# A minibinder for bacterial methylenetetrahydrofolate reductase

Target, a bacterial methylenetetrahydrofolate reductase: MSSTGSSSIHCIRDLHSAREPGDRPVISFEFFTPKTDAGDVKLMEVTMPALMALAPDYVSVTYGAGGGTRAKTLTLVDAIQKQFDLTAMAHLTCVGHTRDEIAAILDEAKALGIRNILALRGDPPAGEAEFTTPDGGFEFSYQLVEFIRAHGDFCIGTAGFPEGHLACEGRKLADWGYLKQKVDAGANFVLTQLFFDNADFFAFRDHMVRQLGVTVPICPGILPILSSKQITRFTHLCGARIPAALQTRLEDLADDDAGATAFGIEYATAQCEELIREGVRGLHLYSLNKAHSVAAILGNLGLDHR

Starting design, a 63-residue minibinder: MDLIEYFIELFIKGMSYDDALEYLSENYSIYSILEIIVFYNDIAEEVGSSDEEDLREKFRKMQ

Folding the sequences together gives this model.
């Protein structure tokens, strides 16, 4: 059989709307943009072919931290779409950009046939202690969503934070309100930041849907654990909550990376199994530019093929 | 300055990998730190070593 969707690149919103109860969820992988020529070759010649065997519905490519990778993100998305006949989404951050610069990036994306943009604020430039907006830039990511919507017929994703953004204690509900603003500004779907307790995702989803009336797809982002050190660091650095039982298990595996990876696959499988059972219709997997863990998770779920 | 370039500068000047990540995490998101981790691990794989001095030499040549 020729490829499903072989004649066109899809808007991700349409991939979601085509799904009915009982259908395979929309499956996606996220990559960080490689920083070396060898990394580019590995991604395109090794990692992407391995992931294509899993029949993903789309992939996404990060914008990169700082300015050096923005042109590369569009080039890589274009290459993935053409070489693999696969829908791909380009991340786009507004930090450090004027509106004219963003408009030029969007014009380039359109010319390349890129239909899907993940609108993000981004981190401050290296060496800056806080975010500053250049003259003619954006202060908030909802402004970026509005701008993209006004600029063209893009499918726009936005980020959701099940545990709330790190800003302030007790401001989780305010943060969720800002997400509603982004949806109202024209975002077509939400991809969440990673979380290790599905209860955080369910509370987030229930609030967005039931209290705030969000109707666009809300897709959990799942990070496979690779090592105890990696996850312990994330707890200390980013504020992602690790349930006590998970932390105890990771401590037992502190010097056993292979064991931690195997356990991480089991843990993420259980997360995804429950999410699907509770009505989730899309799974976004942070690949960390490797095929092994995400392939194992999808295999465990019976989702490694169409 | 690209955050990966900034990490490389800190690392080459003698900060340990863990100390550099902790320092950068004060102002950068989890996704930015994951990007550094993926980059660092990719380079370690290319070099065939997890020894920080081997990696410092690799990064110096990349400059």
């Amino acid at each position: 059989m020729s490829s499903t969707g072989s004649s066109s690149i899809h808007c991700i919103r349409d991939l979601h709307s085509a799904r009915e109860p009982g259908d395979r969820p929309v499956i996606s992988f996220e990559f960080f943009t490689p920083k070396t020529d060898a990394g580019d070759v590995k991604l395109m010649e090794v990692t992407m072919p391995a992931l294509m065997a899993l029949a993903p519905d789309y992939v996404s490519v990060t914008y990169g931290a700082g300015g050096g990778t923005r042109a590369k993100t569009l080039t890589l998305v274009d290459a993935i779409q053409k070489q693999f006949d696969l829908t791909a989404m380009a991340h786009l951050t507004c930090v450090g950009h004027t509106r004219d610069e963003i408009a030029a990036i969007l014009d380039e994306a359109k010319a390349l046939g890129i239909r899907n943009i993940l609108a993000l604020r981004g981190d401050p430039p290296a060496g800056e202690a806080e975010f500053t907006t250049p003259d003619g830039g954006f202060e908030f990511s909802y402004q970026l969503v509005e701008f993209i919507r006004a600029h063209g017929d893009f499918c726009i994703g936005t980020a959701g934070f099940p545990e709330g953004h790190l800003a302030c204690e007790g401001r989780k509900l305010a943060d969720w309100g800002y997400l509603k603003q982004k949806v109202d500004a024209g975002a077509n779907f939400v991809l969440t930041q990673l979380f290790f307790d599905n209860a955080d995702f369910f509370a987030f989803r229930d609030h967005m849907v039931r209290q705030l009336g969000v109707t666009v797809p809300i897709c959990p982002g799942i990070l496979p654990i690779l090592s105890s050190k990696q996850i312990t660091r994330f707890t200390h650095l980013c504020g992602a909550r690790i349930p006590a039982a998970l932390q105890t298990r990771l401590e037992d595996l502190a010097d056993d990376d292979a064991g931690a990876t195997a356990f991480g696959i089991e843990y993420a499988t259980a997360q995804c199994e429950e999410l699907i059972r509770e009505g989730v219709r899309g799974l976004h997997l942070y690949s960390l530019n490797k095929a092994h863990s995400v392939a194992a998770i999808l295999g465990n779920l019976g989702l490694d093929h169409r | 300055m690209d955050l990966i370039e900034y990490f490389i500068e800190l690392f080459i000047k003698g900060m340990s990998y863990d100390d550099a990540l902790e320092y950068l995490s004060e102002n950068y998101s989890i996704y930015s730190i994951l990007e550094i981790i993926v980059f660092y691990n990719d380079i370690a794989e290319e070099v065939g070593s997890s020894d920080e001095e081997d990696l410092r030499e690799k990064f110096r040549k990349m400059q």

The target site includes a hydrophobic surface (Phe32, Leu194, Phe234, Leu237, Tyr286, Leu288), a lysine-bearing rim (Lys35, Lys42, Lys290) and a loop running from Asp123. The binder lays its third helix across this site. All structures and outcomes here are computed, and none has been confirmed by experiment.

Each trial mutates the incumbent, the best design so far. Mutations carry forward only when they produce a new incumbent.

## The hydrophobic surface and the rim

Trial 1. Do Ser25Trp and Tyr31Ser favour or disfavour binding?

Result: They are predicted to do neither. In helix 2, Trp25 extends the serine's contact with target Leu237 to Phe234 and Cys238. In helix 3, Ser31 gives up the tyrosine's packing against target Tyr286 and only grazes Phe32 and Gln193. A gain and a loss may cancel.

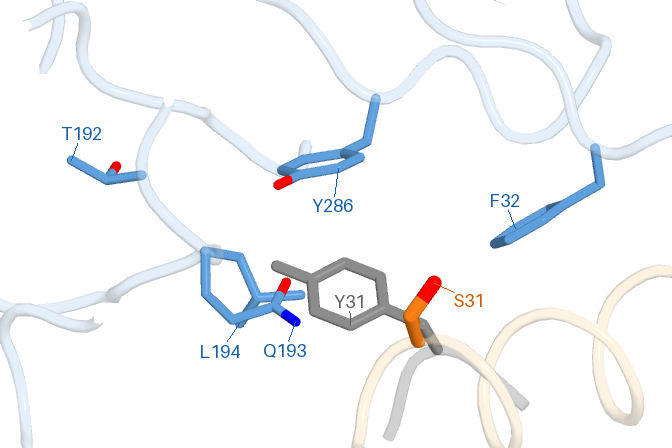
Tyr31Ser near target Phe32, Gln193 and Tyr286, with the old side chain gray, the new one orange and target residues blue. In every panel, a dashed line is a polar contact in that particular model; some don't hold up in repeat predictions, and the text doesn't count them.

Trial 2. Weaker or stronger: the binder with Leu3Gln and Glu45Gln?

Result: Neither, by prediction. Leu3, in helix 1, has little contact to lose. Neutral Gln45, in helix 3, drops the salt bridges to target Lys42 and Lys290, while binder Asp42 picks up Lys290. The original bridges seem dispensable, perhaps because a neighbouring acid compensates.

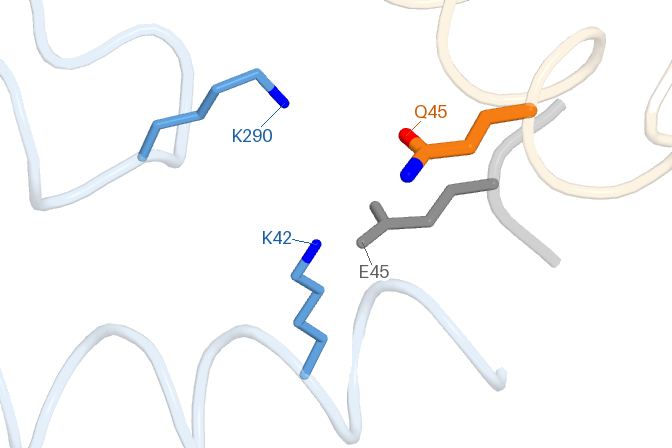
Glu45Gln beside target Lys42 and Lys290.

Trial 3. How does the Asp18Glu, Glu35Asp, Val38Ile variant compare with the incumbent?

Result: Its predicted affinity falls short. Glu18 in helix 2 and Asp35 in helix 3 keep their salt bridges to target Arg233 and Lys35 respectively, and Asp35 adds a hydrogen bond to the target's Ala65 backbone. Ile38 retains target Phe32 and Leu288 but loses Asn289. These modest changes do not clearly explain the decline.

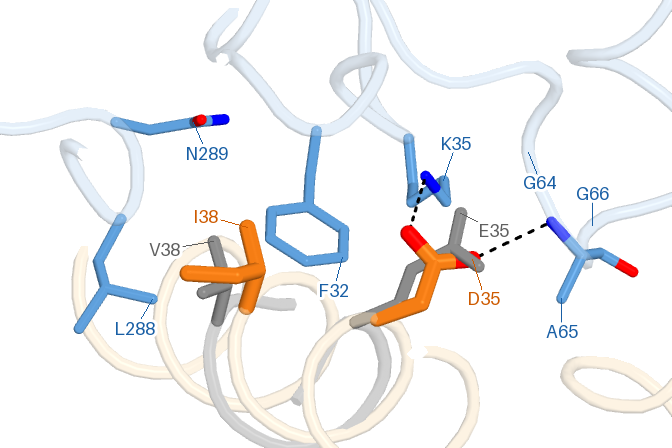
Glu35Asp and Val38Ile near target Phe32, Lys35, Ala65, Leu288 and Asn289.

Trial 4. Do Glu35Leu and Ile37Pro help or hinder binding?

Result: They are predicted to hinder it greatly, and the binder shifts position. Leu35 still lies against target Phe32 but cannot pair with Lys35. Pro37 keeps the isoleucine's contact with target Phe234, yet proline lacks the backbone NH that a helix needs. The lost charge, a distorted helix 3 or both could be responsible.

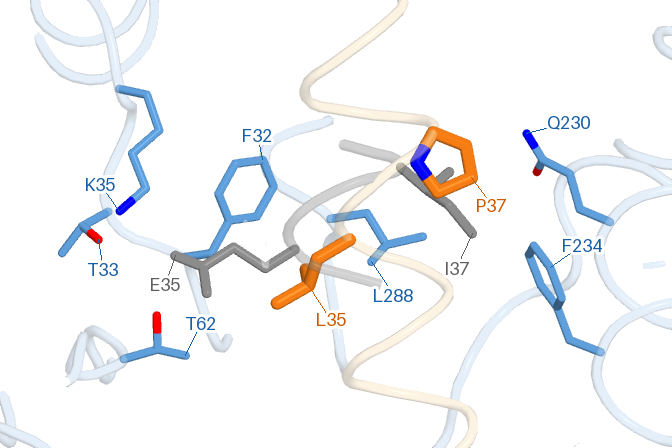
Glu35Leu and Ile37Pro near target Phe32, Lys35, Gln230 and Phe234.

Trial 5. Is binding weaker or stronger with Asp2Ser, Glu45Asp and Glu46Ile?

Result: Neither, as modelled. Position 2, in the N-terminal loop, skims the target before and after. The shorter Asp45 keeps the salt bridge to target Lys42 but loses Lys290, and Ile46 rests on target Ala38 as the glutamate does. This stretch of helix 3 appears tolerant.

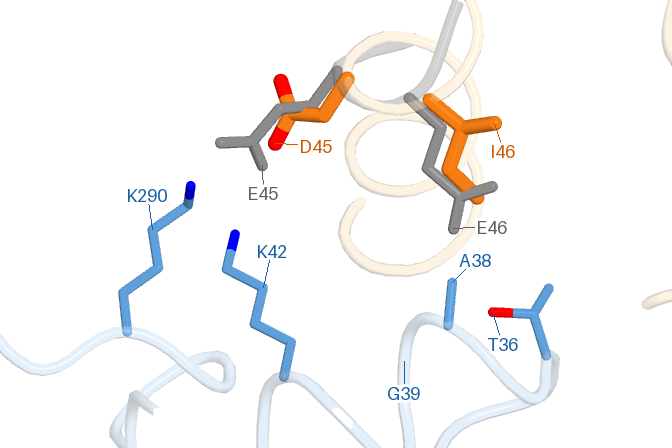
Glu45Asp and Glu46Ile near target Ala38, Lys42 and Lys290.

## Around Phe234, Tyr286 and the Asp123 loop

Trial 6. Where does the Leu3Asn, Ile33Met, Ile43Pro variant stand against the incumbent?

Result: Far below it in predicted affinity. Asn3 remains peripheral. Met33 packs against target Phe234 and Cys238, where isoleucine only brushes Leu237. Pro43 loses a faint contact with target Thr36, and binder Glu45 loses its bridge to target Lys42. Proline disturbing helix 3 is a plausible cause, though it is not tested alone.

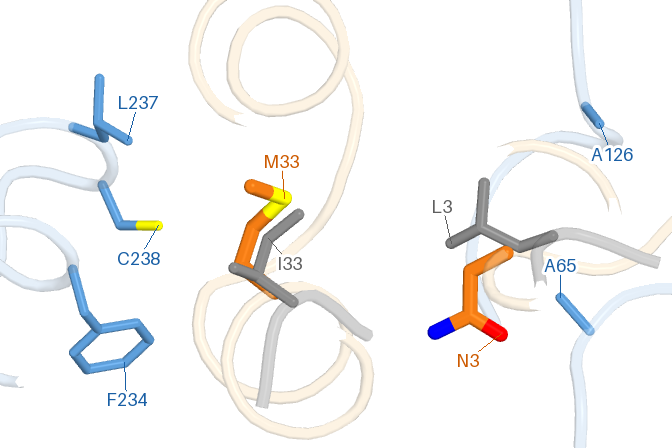
Leu3Asn and Ile33Met near target Ala65, Phe234, Leu237 and Cys238.

Trial 7. Is binding favoured or disfavoured by Met1Tyr, Ser25Phe and Tyr28Arg?

Result: It is predicted to be disfavoured. Tyr1 trades packing on target Ala126 for a backbone hydrogen bond, and Phe25 adds target Cys238 to Leu237. In the loop before helix 3, Arg28 bonds to the backbone of target Pro124 and Pro125, giving up the tyrosine's packing on Asp123. The new bonds may not repay the lost packing.

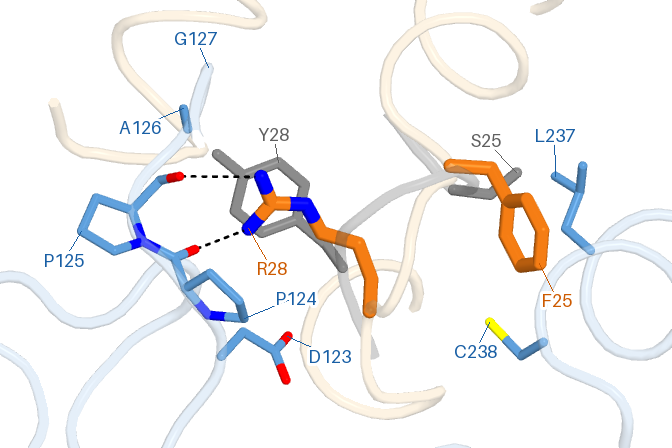
Tyr28Arg and Ser25Phe near target Asp123, Pro124, Pro125, Leu237 and Cys238.

Trial 8. Weaker or stronger: the binder with Tyr31Met and Asp42Glu?

Result: Stronger, by prediction, and this becomes the incumbent. Met31 keeps target Tyr286 and also packs against Phe32 and Gln193, so a flexible, nonpolar chain may fit this pocket better than a rigid ring. Glu42 just reaches target Gly39 and Asn289, whereas aspartate has no lasting contact. Neither mutation can be credited alone.

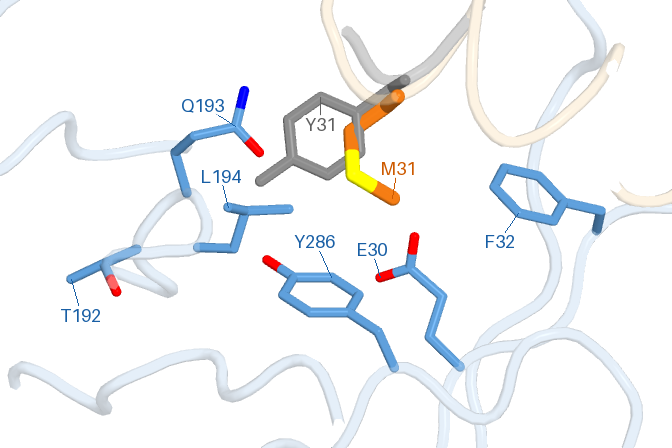
Tyr31Met among target Phe32, Gln193, Leu194 and Tyr286.

Trial 9. How does the Ser29Val, Ile43Pro variant compare with the incumbent?

Result: Its computed affinity falls far short. In the loop before helix 3, Ser29 bonds to target Asp123 through both backbone and hydroxyl, and valine keeps only the backbone bond. Pro43 again loses target Thr36, and binder Glu35 lets go of target Gly64 and Ala65. The proline is shared with trial 6, so the hydroxyl's importance is uncertain.

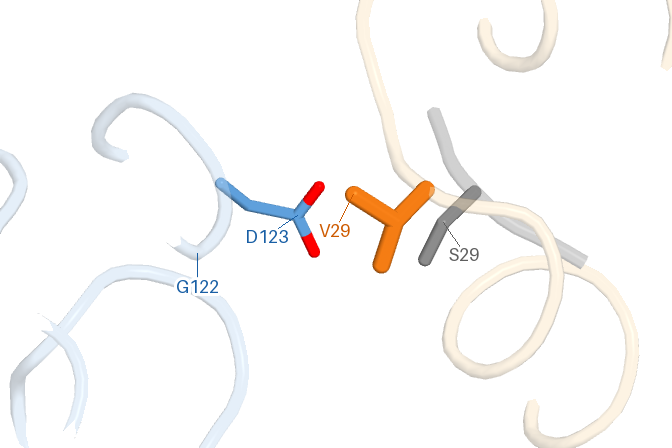
Ser29Val beside target Gly122 and Asp123.

## The edges of the interface

Trial 10. Do Ala20Ile, Asn27Arg and Glu45Asp favour or disfavour binding?

Result: Neither effect is predicted. In helix 2, position 20 stays clear of the target, while Arg27 turns a glancing contact into a hydrogen bond with the target's Glu128 backbone. Binder Tyr28 loses backbone bonds nearby. Asp45 forfeits the bridges to target Lys42 and Lys290, again suggesting that they contribute little.

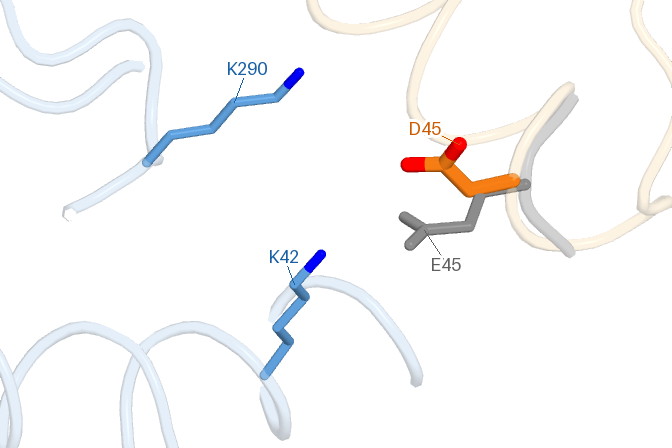
Glu45Asp beside target Lys42 and Lys290.

Trial 11. Is binding weaker or stronger with Asp2Thr, Tyr23Lys and Tyr40Arg?

Result: Neither, in the prediction. Thr2 exchanges the incumbent's salt bridge with target Lys35 for packing on Gly68. Position 23 in helix 2 and position 40 in helix 3 make no lasting target contact before or after. Binder Glu42 gains contact with target Pro34 and the Lys35 backbone, without evident net benefit.

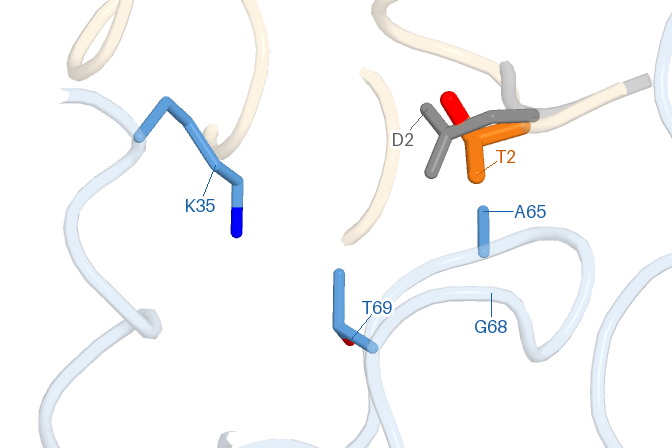
Asp2Thr near target Lys35, Ala65 and Gly68.

## Helix 3 and its flanking contacts

Trial 12. Where does the Ser29Ile, Ile30Gly variant stand against the incumbent?

Result: Far below it in predicted affinity, with no reliable placement on the target. In the incumbent, Ser29 bonds to target Asp123, and Ile30, at the start of helix 3, packs against target Leu194, Phe234, Thr235 and Cys238. Removing both the hydroxyl and that hydrophobic side chain probably removes an anchor.

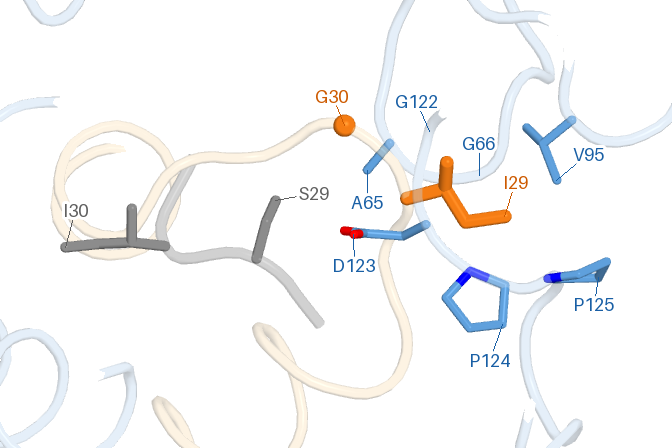
Ser29Ile and Ile30Gly laid onto the incumbent's pose, near target Gly122, Asp123 and Pro124.

Trial 13. Do Phe39Trp and Glu42Leu help or hinder binding?

Result: They are expected to hinder it. Trp39 lies against target Lys35 as phenylalanine does, and Leu42, like the glutamate, touches the rim only lightly. Binder Leu34 loses target Leu288, hinting that the larger ring may unsettle the helix, but the contacts give no firm explanation.

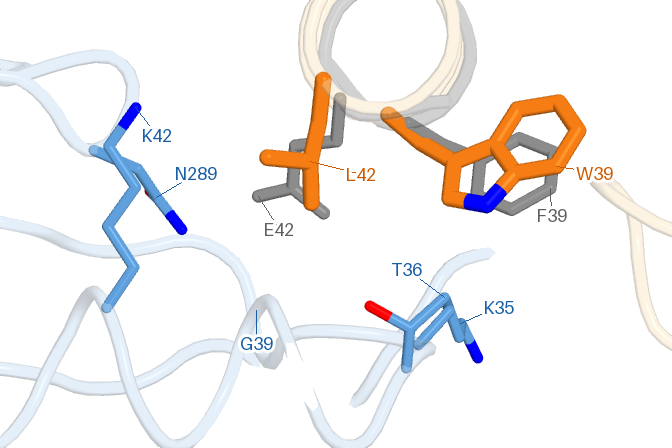
Phe39Trp and Glu42Leu near target Lys35, Thr36, Gly39 and Lys42.

Trial 14. Weaker or stronger: the binder with Leu3Val, Met31Arg and Glu35Thr?

Result: Weaker, as modelled. Val3 loses target Ala65. Arg31 replaces methionine's packing with a salt bridge to target Glu30 and a hydrogen bond to Tyr286, which may not repay the cost of burying a charge. Thr35 keeps target Phe32 but loses Lys35, Gly64 and Ala65. Every replacement of Glu35 has accompanied a predicted decline, always alongside other mutations.

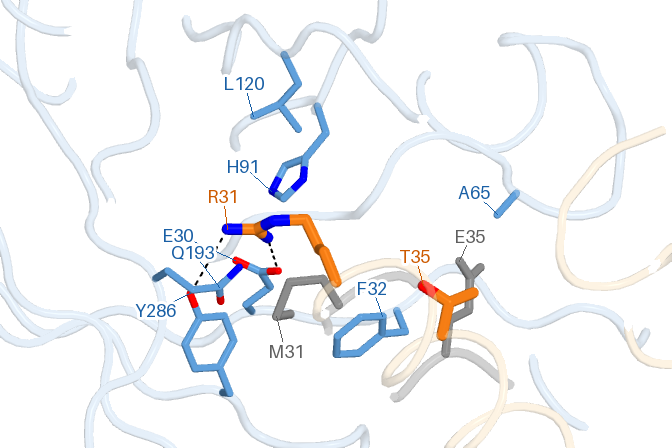
Met31Arg and Glu35Thr near target Glu30, Phe32, Ala65 and Tyr286.

Trial 15. How does the Leu34Met, Val38Met, Glu42Phe variant compare with the incumbent?

Result: It matches closely in predicted affinity. Met34 preserves leucine's contacts with target Phe32, Leu223, Phe234 and Leu288. Met38 keeps target Phe32 and Leu288, exchanging Asn289 for Leu226 and Lys290, while Phe42 settles on target Ala38 and Gly39. The hydrophobic surface seems to accept flexible, nonpolar substitutes.

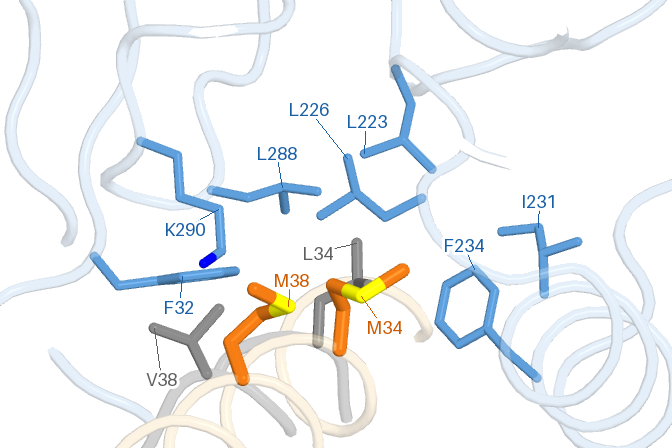
Leu34Met and Val38Met near target Phe32, Leu223, Leu226, Phe234 and Leu288.

## The rim and the binder's N-terminus

Trial 16. Do Asp2Thr, Tyr40Arg and Glu46Ile favour or disfavour binding?

Result: They are predicted to favour it, and this becomes the incumbent. Thr2 gives up the bridge to target Lys35, and Arg40 stays clear of the target. Ile46 replaces a hydrogen bond to target Thr36 with packing on Thr36 and Ala38, whose methyl groups may suit it. Trial 11 differs only in carrying Tyr23Lys instead of Glu46Ile, which points tentatively to the isoleucine, although trial 5 includes it without a gain.

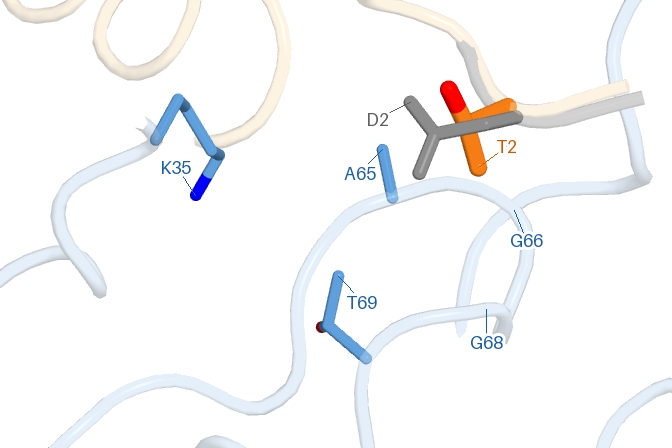
Asp2Thr near target Lys35, Ala65, Gly66 and Gly68.

Trial 17. Is binding weaker or stronger with Met1Phe, Tyr6Val and Val38Met?

Result: Much weaker, by prediction. Phe1 loses a backbone hydrogen bond to target Ala126, while Val6, in helix 1, still touches that residue. Met38 loses target Asn289, and binder Glu42 and Glu45 lose some packing on the rim. Since Met38 is tolerated in trial 15, the N-terminal mutations may matter more, but the contacts do not explain so large a drop.

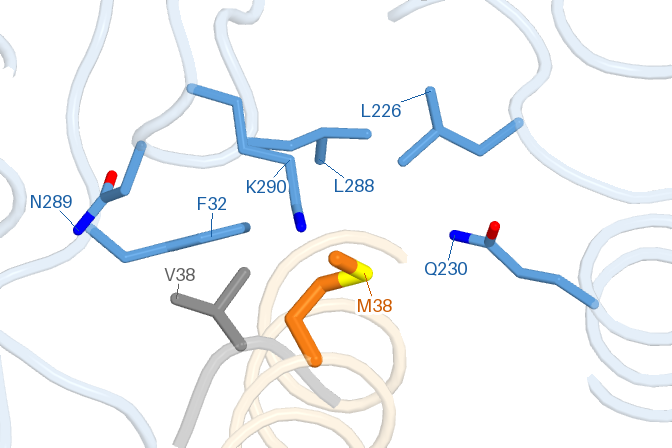
Val38Met near target Phe32, Leu288 and Asn289.

## What the target wants

The best design comes from trial 16 and carries Asp2Thr, Tyr31Met, Tyr40Arg, Asp42Glu and Glu46Ile. It is predicted to bind far better than the starting design, with a confidently modelled interface.

Final design: MTLIEYFIELFIKGMSYDDALEYLSENYSIMSILEIIVFRNEIAEIVGSSDEEDLREKFRKMQ

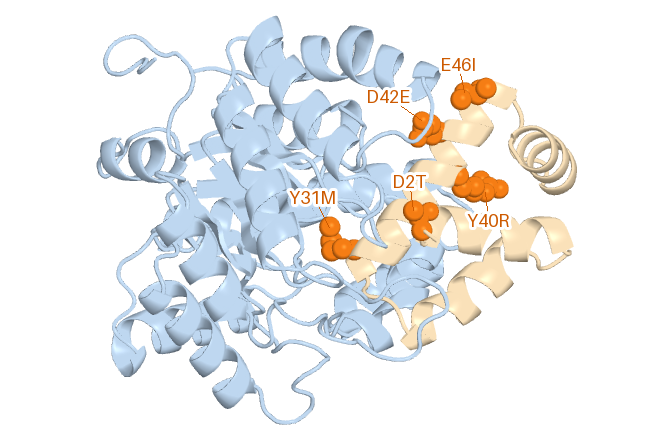
The final complex, with the target pale blue, the binder pale orange and side chains that differ from the start as orange spheres.

The predictions favour an unbroken helix 3 with a nonpolar face. Binder Ile30, Met31, Ile33, Leu34, Ile37 and Val38 cover the target surface around Phe32, Leu194, Phe234, Tyr286 and Leu288. Polar partners flank this face: binder Ser29 and Ser32 hydrogen-bond to target Asp123, and binder Glu35 reaches target Lys35 and the Ala65 backbone.

At the rim, the favoured design sets Glu42 against the backbone of target Lys35 and Thr36, and Ile46 against target Thr36 and Ala38. Binder position 42 also tolerates phenylalanine, and the salt bridges from position 45 appear optional.

The predictions argue against proline within helix 3, replacing Ser29 with a hydrophobic residue, stripping the side chain from Ile30, arginine at position 31 and replacing Glu35. Aromatic residues at position 1 also accompany predicted losses. Because every trial combines mutations, these preferences are inferences from groups of changes.